Antibody Fv variants against a DUF2654 domain-containing protein

The target was a DUF2654 domain-containing protein: MNNITQEERDELQQKLMEAAEEQAIARANKIVRKNRREIERLKAHAGDAVLDNNFPAYKYAIEKLRAILKQPFTDEIILTCWNTSRKSVWDILNAGTSKI

The starting Fv, numbered sequentially along each chain, was: VH: EVQLLESGGGLVQPGGSLRLSCAASGFTFSSFAMSWVRQAPGKGLEWVSSIAIETGITYYADSVKGRFTISRDNSKNTLYLQMNSLRAEDTAVYYCARLPGPEDDSKEDRAVWGQGTTVTVSS VL: QAVLTQPASLSASPGASASLTCTLRSGISVFANSIYWYQQKPGSPPQYLLRYYSDSDKQQGSGVPSRFSGSKDASANAGILLISGLQSEDEADYYCMIDGILDYVFGGGTKLTVL

Modelled complex:
């Protein structure tokens, strides 16, 4: 049985969580560096799709983008992204910045 | 009571100009994007132009781009449509409208329409 | 290649139901758009009826009877206005509309006759 205190145990757990977070950040940065051109292309395509009211093209672009970034995508997630994007464009065109 | 009242319609020859006005009351005019929608005799509704709330950015149907100019004067609660180089196909009843946005959560009606003003473009 | 297509006319009997369709052009998903419906009687401006996005995201216009309802047929890429318990005063023109962000687009309208 280990002779560490509860305080020592808590500190070790915190350090393990910090290390896991650092590794996740480093992995994300590596993915972005490797795929920079494709990520930029997909973001531009998604933006054009929103402006053209072309949801099928938007969905394709976001699914590909999320697959590259190792992020989950469901129909609900894609639709939420779509609605958020439409609201953002509306706010920029009609009211400027976000309203409080 | 929310009201929109159009004026300035009339008879004009092709190539002529008209300026439509829309007086708004019963709501905070400066808080809403505003639109013009027209209806040719015996035909359906056609969106013409809209103007943004704060930025004043304007949008136009392709059929009127370069000939029509939408504007607003928030101090007078008035929307305008300057129509130049008029053509016979511009003949219609012109409605002032407050049309809904993508996430308009207002509990009021999503659209408010004026009674319309008639524009006739004829030789 | 109209953006929104509506049948020009439809007839139905008093007390029956009418199903008015608004079909979106290929490349514009009914699933991703709110469908707005307007009623217009002769000599009058249009009046807002309702908006339908989904069963959890919809709005009935003020004073619009509950016998008016919206839905979508995803397989047909169409919005639907259902009018149940038809009454003679429901005889009117009906327009659908979408907000494309950079424009508004109306359907051609359907003349509903109640016989």

All structures and effects on binding described here came from computation, and none was measured.

Design 1. Heavy A52M replaced a CDR-H2 alanine that rested against target N94. The swap was predicted to be tolerated, with no real change, so the starting Fv remained the template, the best design so far and the basis for the next. The methionine lay against target L93 instead, apparently trading one contact for another of similar worth.

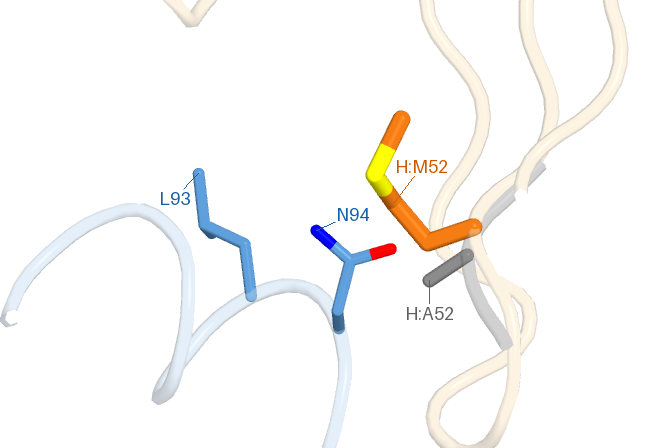
Heavy A52M beside target L93 and N94, with the old side chain in gray, the new one in orange and the target residues in blue. These views use one predicted model apiece and draw its polar contacts as dashes; only those that persist from model to model count as bonds in the text.

Design 2. Heavy A52H put histidine in place of the same alanine next to target N94. This too was predicted to be tolerated, and the template stayed as it was. The histidine leaned on target W90 and hydrogen-bonded to N94. The cost of partly burying a polar ring may have offset those contacts.

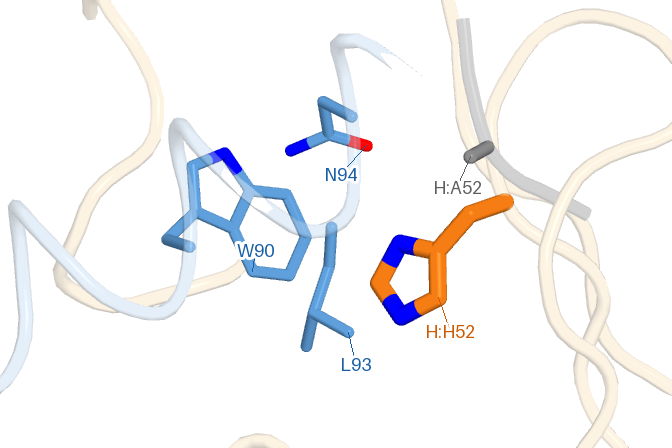
Heavy A52H with target W90, L93 and N94.

Design 3. Light L102R changed a CDR-L3 leucine that touched target L51. It was predicted to be advantageous, and this design became the template. The arginine kept the packing against target L51, hydrogen-bonded to its backbone and formed a salt bridge with target D52. Elsewhere, light D99 gained a salt bridge with target R86, and heavy T55 settled against target L93. Arginine probably suited the site because its aliphatic stem could stand in for leucine while its charged tip reached the neighboring acid.

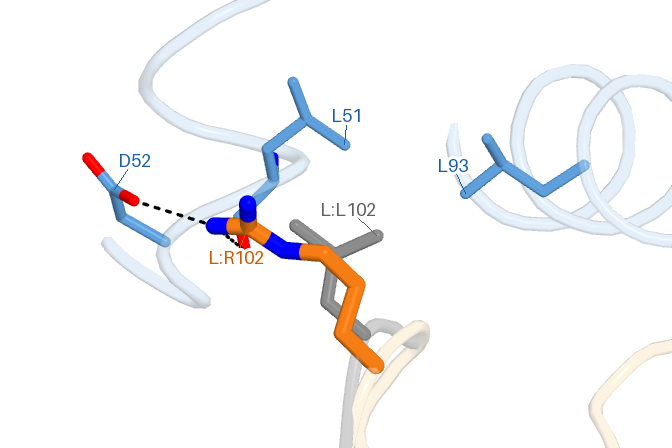
Light L102R with target L51, D52 and L93.

Design 4. Heavy Y59G removed a CDR-H2 tyrosine that only grazed target L93. The change was predicted to be damaging and was not kept. Glycine made no lasting contact with the target. Heavy E54 also lost its backbone hydrogen bond with target N94, and heavy T55 lost both its hydrogen bond and its packing with target L93. The tyrosine may therefore have helped position the loop despite touching so little itself.

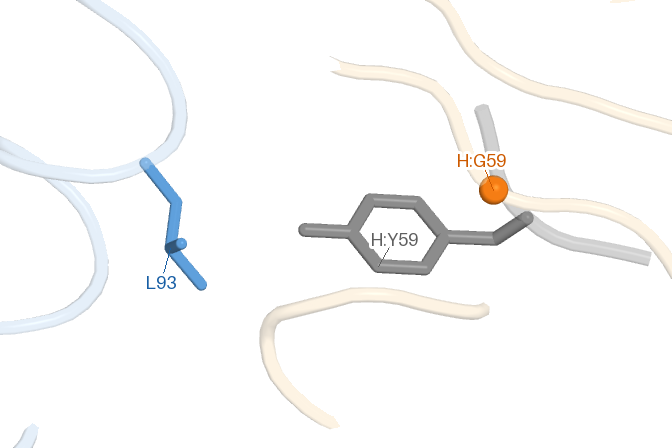
Heavy Y59G with target L93.

Design 5. Light A32Y altered a CDR-L1 alanine that sat against target F55 and W82 and hydrogen-bonded to W82 through its backbone. This swap was predicted to be severely damaging. The Fv could not be placed reliably on the target, so no new contacts could be assigned. A plausible reason is that the space beside the two aromatic rings suited a methyl group much better than a bulky side chain.

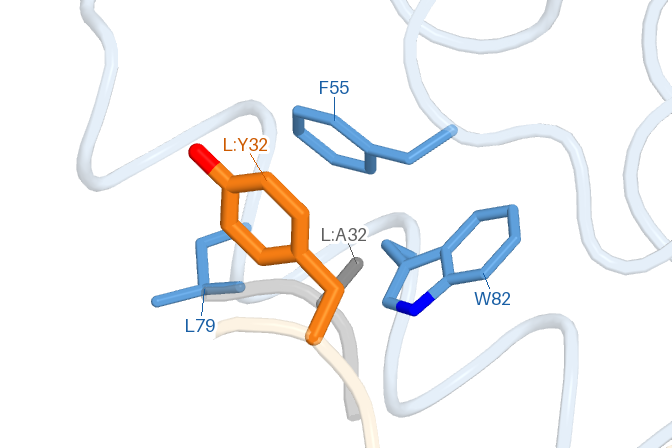
Light A32Y with target F55, L79 and W82.

Design 6. Heavy I53V shortened a CDR-H2 isoleucine that, in the template, lay against target W90 and N94. Valine was predicted to be damaging. It touched target A95 instead and made a backbone-to-backbone hydrogen bond with N94. Light I101 gained a backbone hydrogen bond to target N94, but heavy E54 lost its own, and packing was lost between heavy T55 and target L93 and between light R102 and target L51. These scattered shifts may have mattered more than the smaller side chain itself.

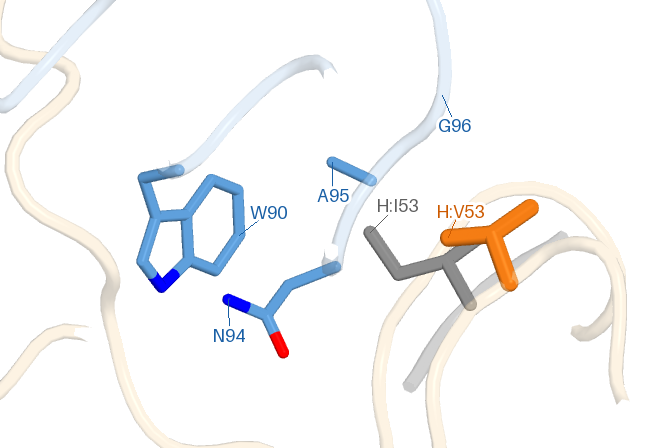
Heavy I53V with target W90, N94, A95 and G96.

Design 7. Heavy Y59F took the hydroxyl off the tyrosine that brushed target L93. The effect was predicted to be damaging. Phenylalanine held no consistent target contact, and the salt bridge between light D99 and target R86 disappeared. Together with design 4, this suggested that a ring alone could not do the tyrosine's job, although the contacts did not show why.

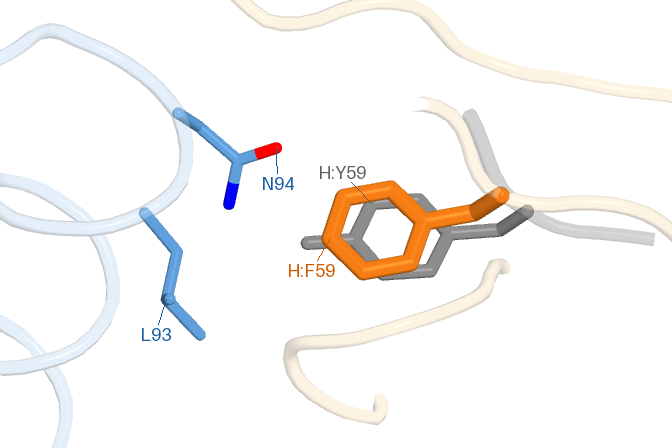
Heavy Y59F with target L93 and N94.

Design 8. Light A32L placed leucine at the alanine that met target F55 and W82. It was predicted to be strongly damaging, and no dependable binding arrangement emerged. An aliphatic side chain had now fared as poorly as an aromatic one, which pointed to size as the likely problem.

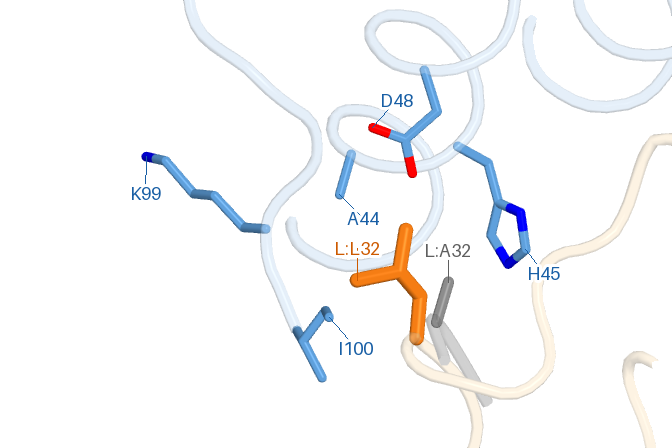
Light A32L, with the template laid onto the new pose and target A44, H45, D48, K99 and I100 drawn.

Design 9. Light S29W exchanged a CDR-L1 serine in contact with target F55 for tryptophan. The swap was predicted to be damaging. The indole kept the contact with target F55 and also reached L79, so the contacts alone did not explain the result. Covering more of this hydrophobic patch was not enough to improve the design.

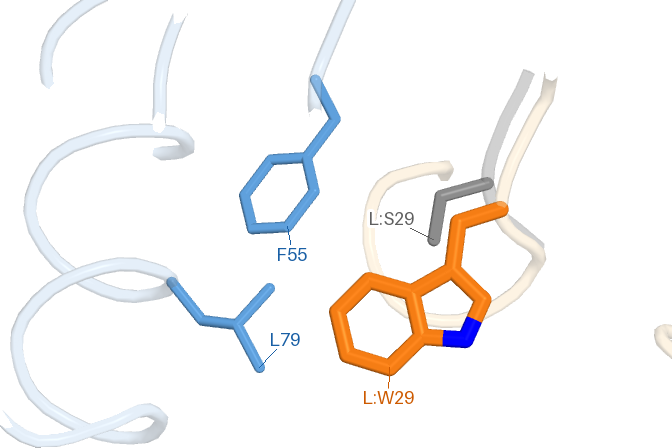
Light S29W with target F55 and L79.

Design 10. Heavy P102D replaced a CDR-H3 proline that rested on target K87 and W90. Aspartate was predicted to be highly damaging, and the position of the Fv became uncertain. Proline probably both stiffened the loop and offered a compact nonpolar face to the tryptophan. A carboxylate would do neither, even with a lysine nearby.

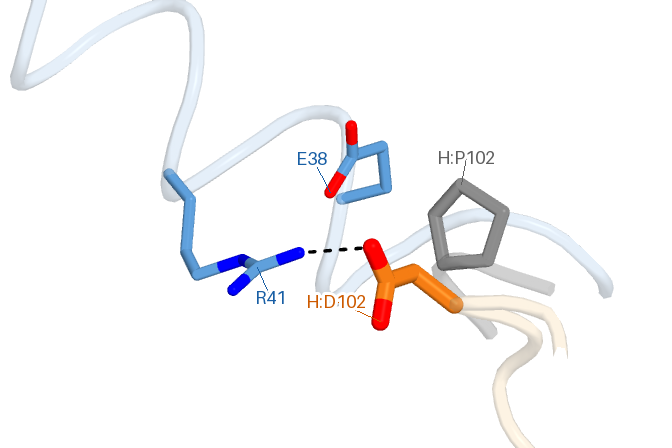
Heavy P102D, with the template superimposed on the new pose and target E38 and R41 drawn.

Design 11. Light I101F changed a CDR-L3 isoleucine that lay among target V50, R86, V89 and W90. This was predicted to be severely damaging. The modelled complex was too uncertain for its contacts to be read. Both side chains are hydrophobic, so shape was the likelier cause: a wide, flat ring may not have fitted where the branched isoleucine did.

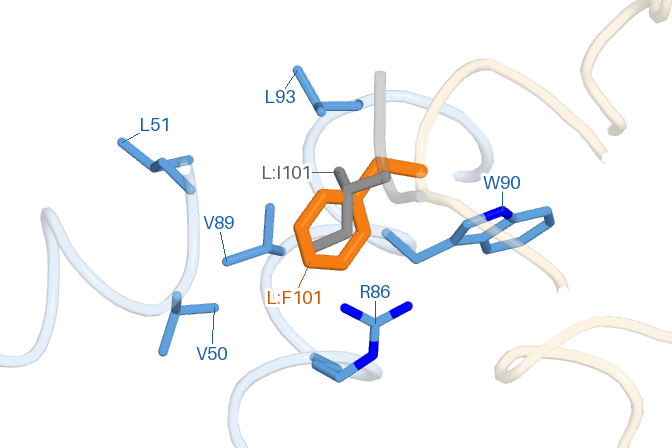
Light I101F with target V50, L51, R86, V89, W90 and L93.

Design 12. Light G27L + light R102Y altered a CDR-L1 glycine that skimmed target N53, N54 and P56, along with the arginine that engaged target L51 and D52. The pair was predicted to be very damaging and gave no trustworthy placement of the Fv. Tyrosine could not have kept the salt bridge, and leucine may have crowded or strained its loop, but the two effects could not be separated.

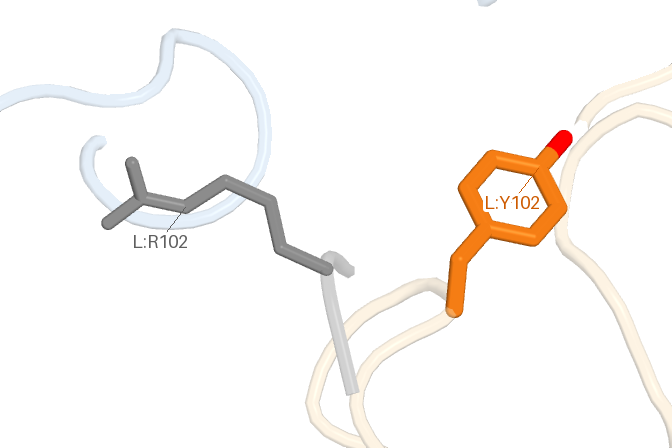
Light R102Y, with the template laid onto the new pose.

Design 13. Heavy I53G + heavy E103S changed the isoleucine against target W90 and N94, and a CDR-H3 glutamate that touched target K87, W90 and the likewise negative D91. Together they were predicted to be advantageous, and both entered the template. The serine hydrogen-bonded to target D91, and the glycine made a backbone-to-backbone hydrogen bond with target N94. Heavy A33 and heavy Y59 came to rest on N94, the tyrosine also hydrogen-bonding to it. Heavy E54 let go of target N94 and A95, and heavy I57 of target L93. Turning charge repulsion into a hydrogen bond plausibly helped, and glycine may have let CDR-H2 resettle, but neither swap was tested alone.

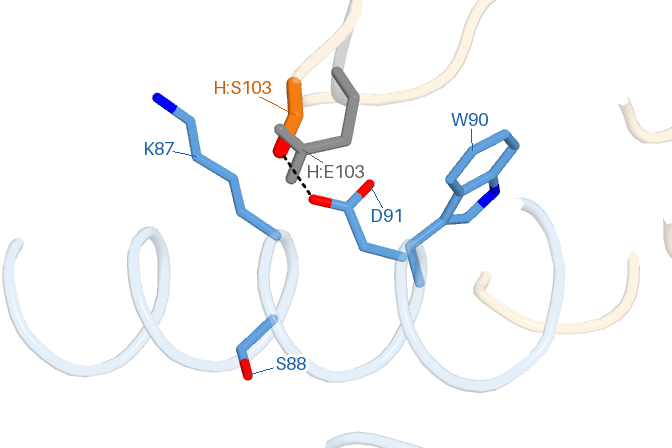
Heavy E103S with target K87, S88, W90 and D91.

Design 14. Heavy A52M was made in the new template, where the alanine still touched target N94. Here it was predicted to be advantageous and was carried forward. The methionine spanned target W90, L93 and N94, whereas in design 1 it had reached only L93. Heavy A33 shifted from target N94 to W90, and heavy S31 gained a backbone hydrogen bond to N94. Heavy G53 now bonded to that asparagine's side chain rather than its backbone, and heavy Y59 lost its hydrogen bond to it. The intervening swaps, perhaps the adjacent glycine above all, may have given the flexible, nonpolar methionine room to cover this surface.

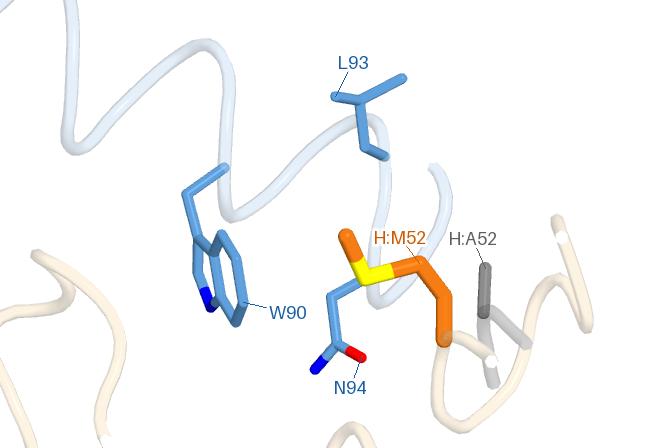
Heavy A52M with target W90, L93 and N94.

Design 15. Light G100A added a methyl group to a CDR-L3 glycine in faint contact with target L51 and N53. Predicted to be tolerated but essentially neutral, it was not adopted. The alanine touched target N53, and light I101 picked up target L51. There seemed to be room for the methyl group but little to gain from it.

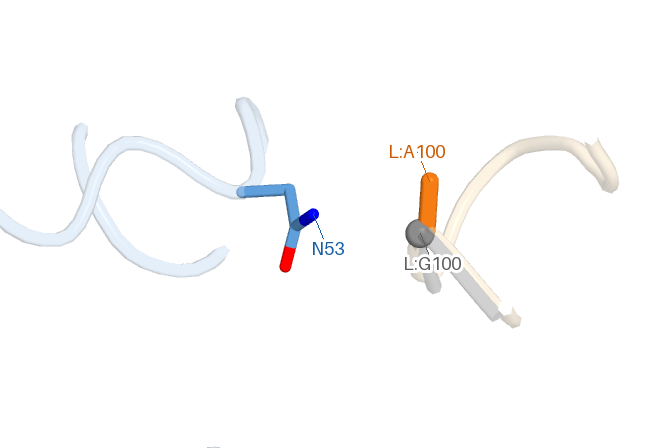
Light G100A with target N53.

Design 16. Heavy A33H + light A32F replaced two alanines, the first in CDR-H1 against target W90 and the second against target F55 and W82. The combination was predicted to be strongly damaging. The histidine still touched W90, and the phenylalanine kept the alanine's contacts and added target L79, so the contacts did not account for the drop. Crowding at light 32 would agree with designs 5 and 8, though the histidine may also have contributed.

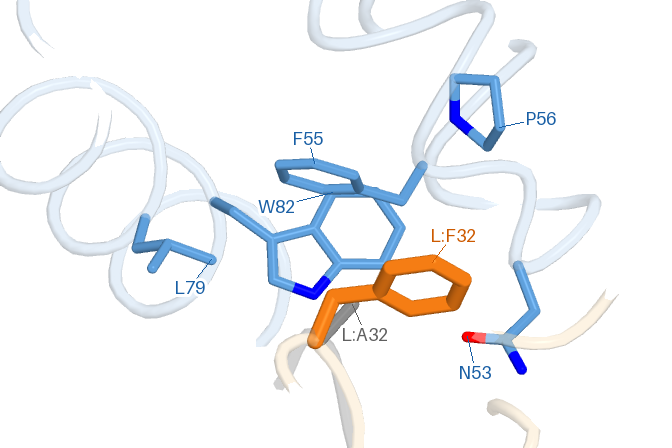
Light A32F with target N53, F55, P56, L79 and W82.

Design 17. Heavy G53A changed the glycine whose backbone hydrogen-bonded to target N94. Alanine was predicted to be tolerated, ranking about level with the template, which was retained. The bond survived, although heavy S31 lost its hydrogen bond to target N94 and heavy T55 its packing there. An interaction made through the backbone was presumably open to either small residue.

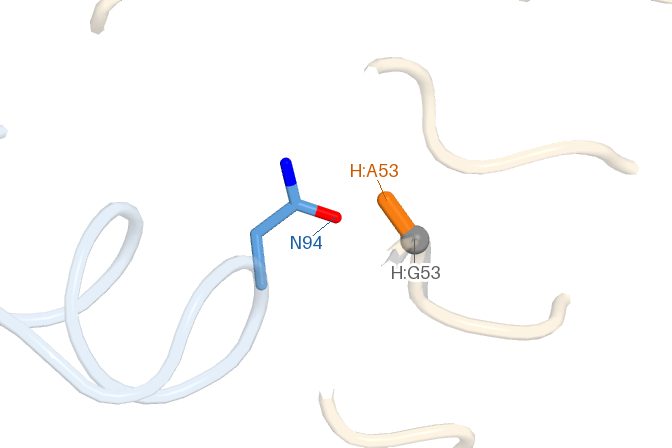
Heavy G53A with target N94.

Design 18. Heavy P102L + light R102V replaced the proline lying against target R86, K87 and W90 and the arginine paired with target L51 and D52. These swaps were predicted to be severely damaging, leaving no reliable model of the complex. Valine could not supply the salt bridge, and leucine lacked proline's constraint on the backbone. Either loss, or both, could have been responsible.

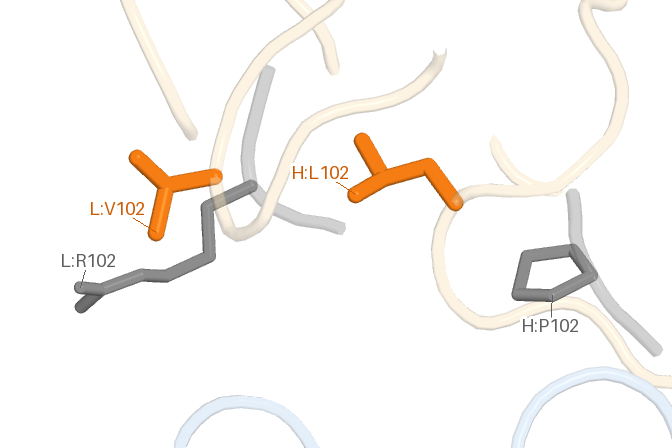
Heavy P102L + light R102V, with the template superimposed on the new pose.

The best overall was design 14, carrying heavy A52M + heavy I53G + heavy E103S + light L102R. It ranked far above the starting Fv, and its interface was predicted with moderate confidence. Its sequence was: VH: EVQLLESGGGLVQPGGSLRLSCAASGFTFSSFAMSWVRQAPGKGLEWVSSIMGETGITYYADSVKGRFTISRDNSKNTLYLQMNSLRAEDTAVYYCARLPGPSDDSKEDRAVWGQGTTVTVSS VL: QAVLTQPASLSASPGASASLTCTLRSGISVFANSIYWYQQKPGSPPQYLLRYYSDSDKQQGSGVPSRFSGSKDASANAGILLISGLQSEDEADYYCMIDGIRDYVFGGGTKLTVL

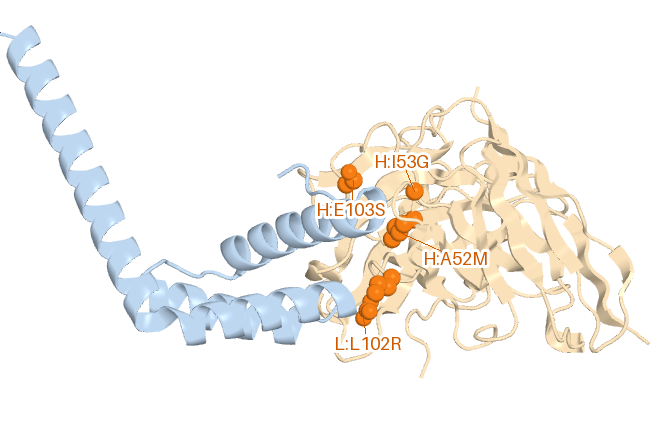
The whole final complex, with the target in pale blue, the Fv in pale orange and the side chains that differ from the start as orange spheres.

On the heavy chain, the predictions favored a close fit to the helical stretch of the target from R86 to A95. Methionine at heavy 52 covered target W90, L93 and N94 when heavy 53 was small, and either glycine or alanine served there. The backbones of heavy S31, G53, E54 and T55 hydrogen-bonded with target N94, while heavy T55 and I57 lay against target L93. Tyrosine was preferred at heavy 59, and proline at heavy 102 against target W90. A small, neutral hydrogen-bonding residue at heavy 103 suited target D91, although it was assessed only together with the swap at heavy 53.

On the light chain, the predictions favored arginine at light 102 for target L51 and D52, and isoleucine at light 101 beside target R86, which also formed a salt bridge with light D99. Small residues were preferred at light 29 and 32, facing target F55 and, for the latter, W82. The predictions argued against bulky side chains at those two positions, an aromatic ring at light 101, an acid at heavy 102 and probably at heavy 103, and the loss of heavy Y59 or light R102.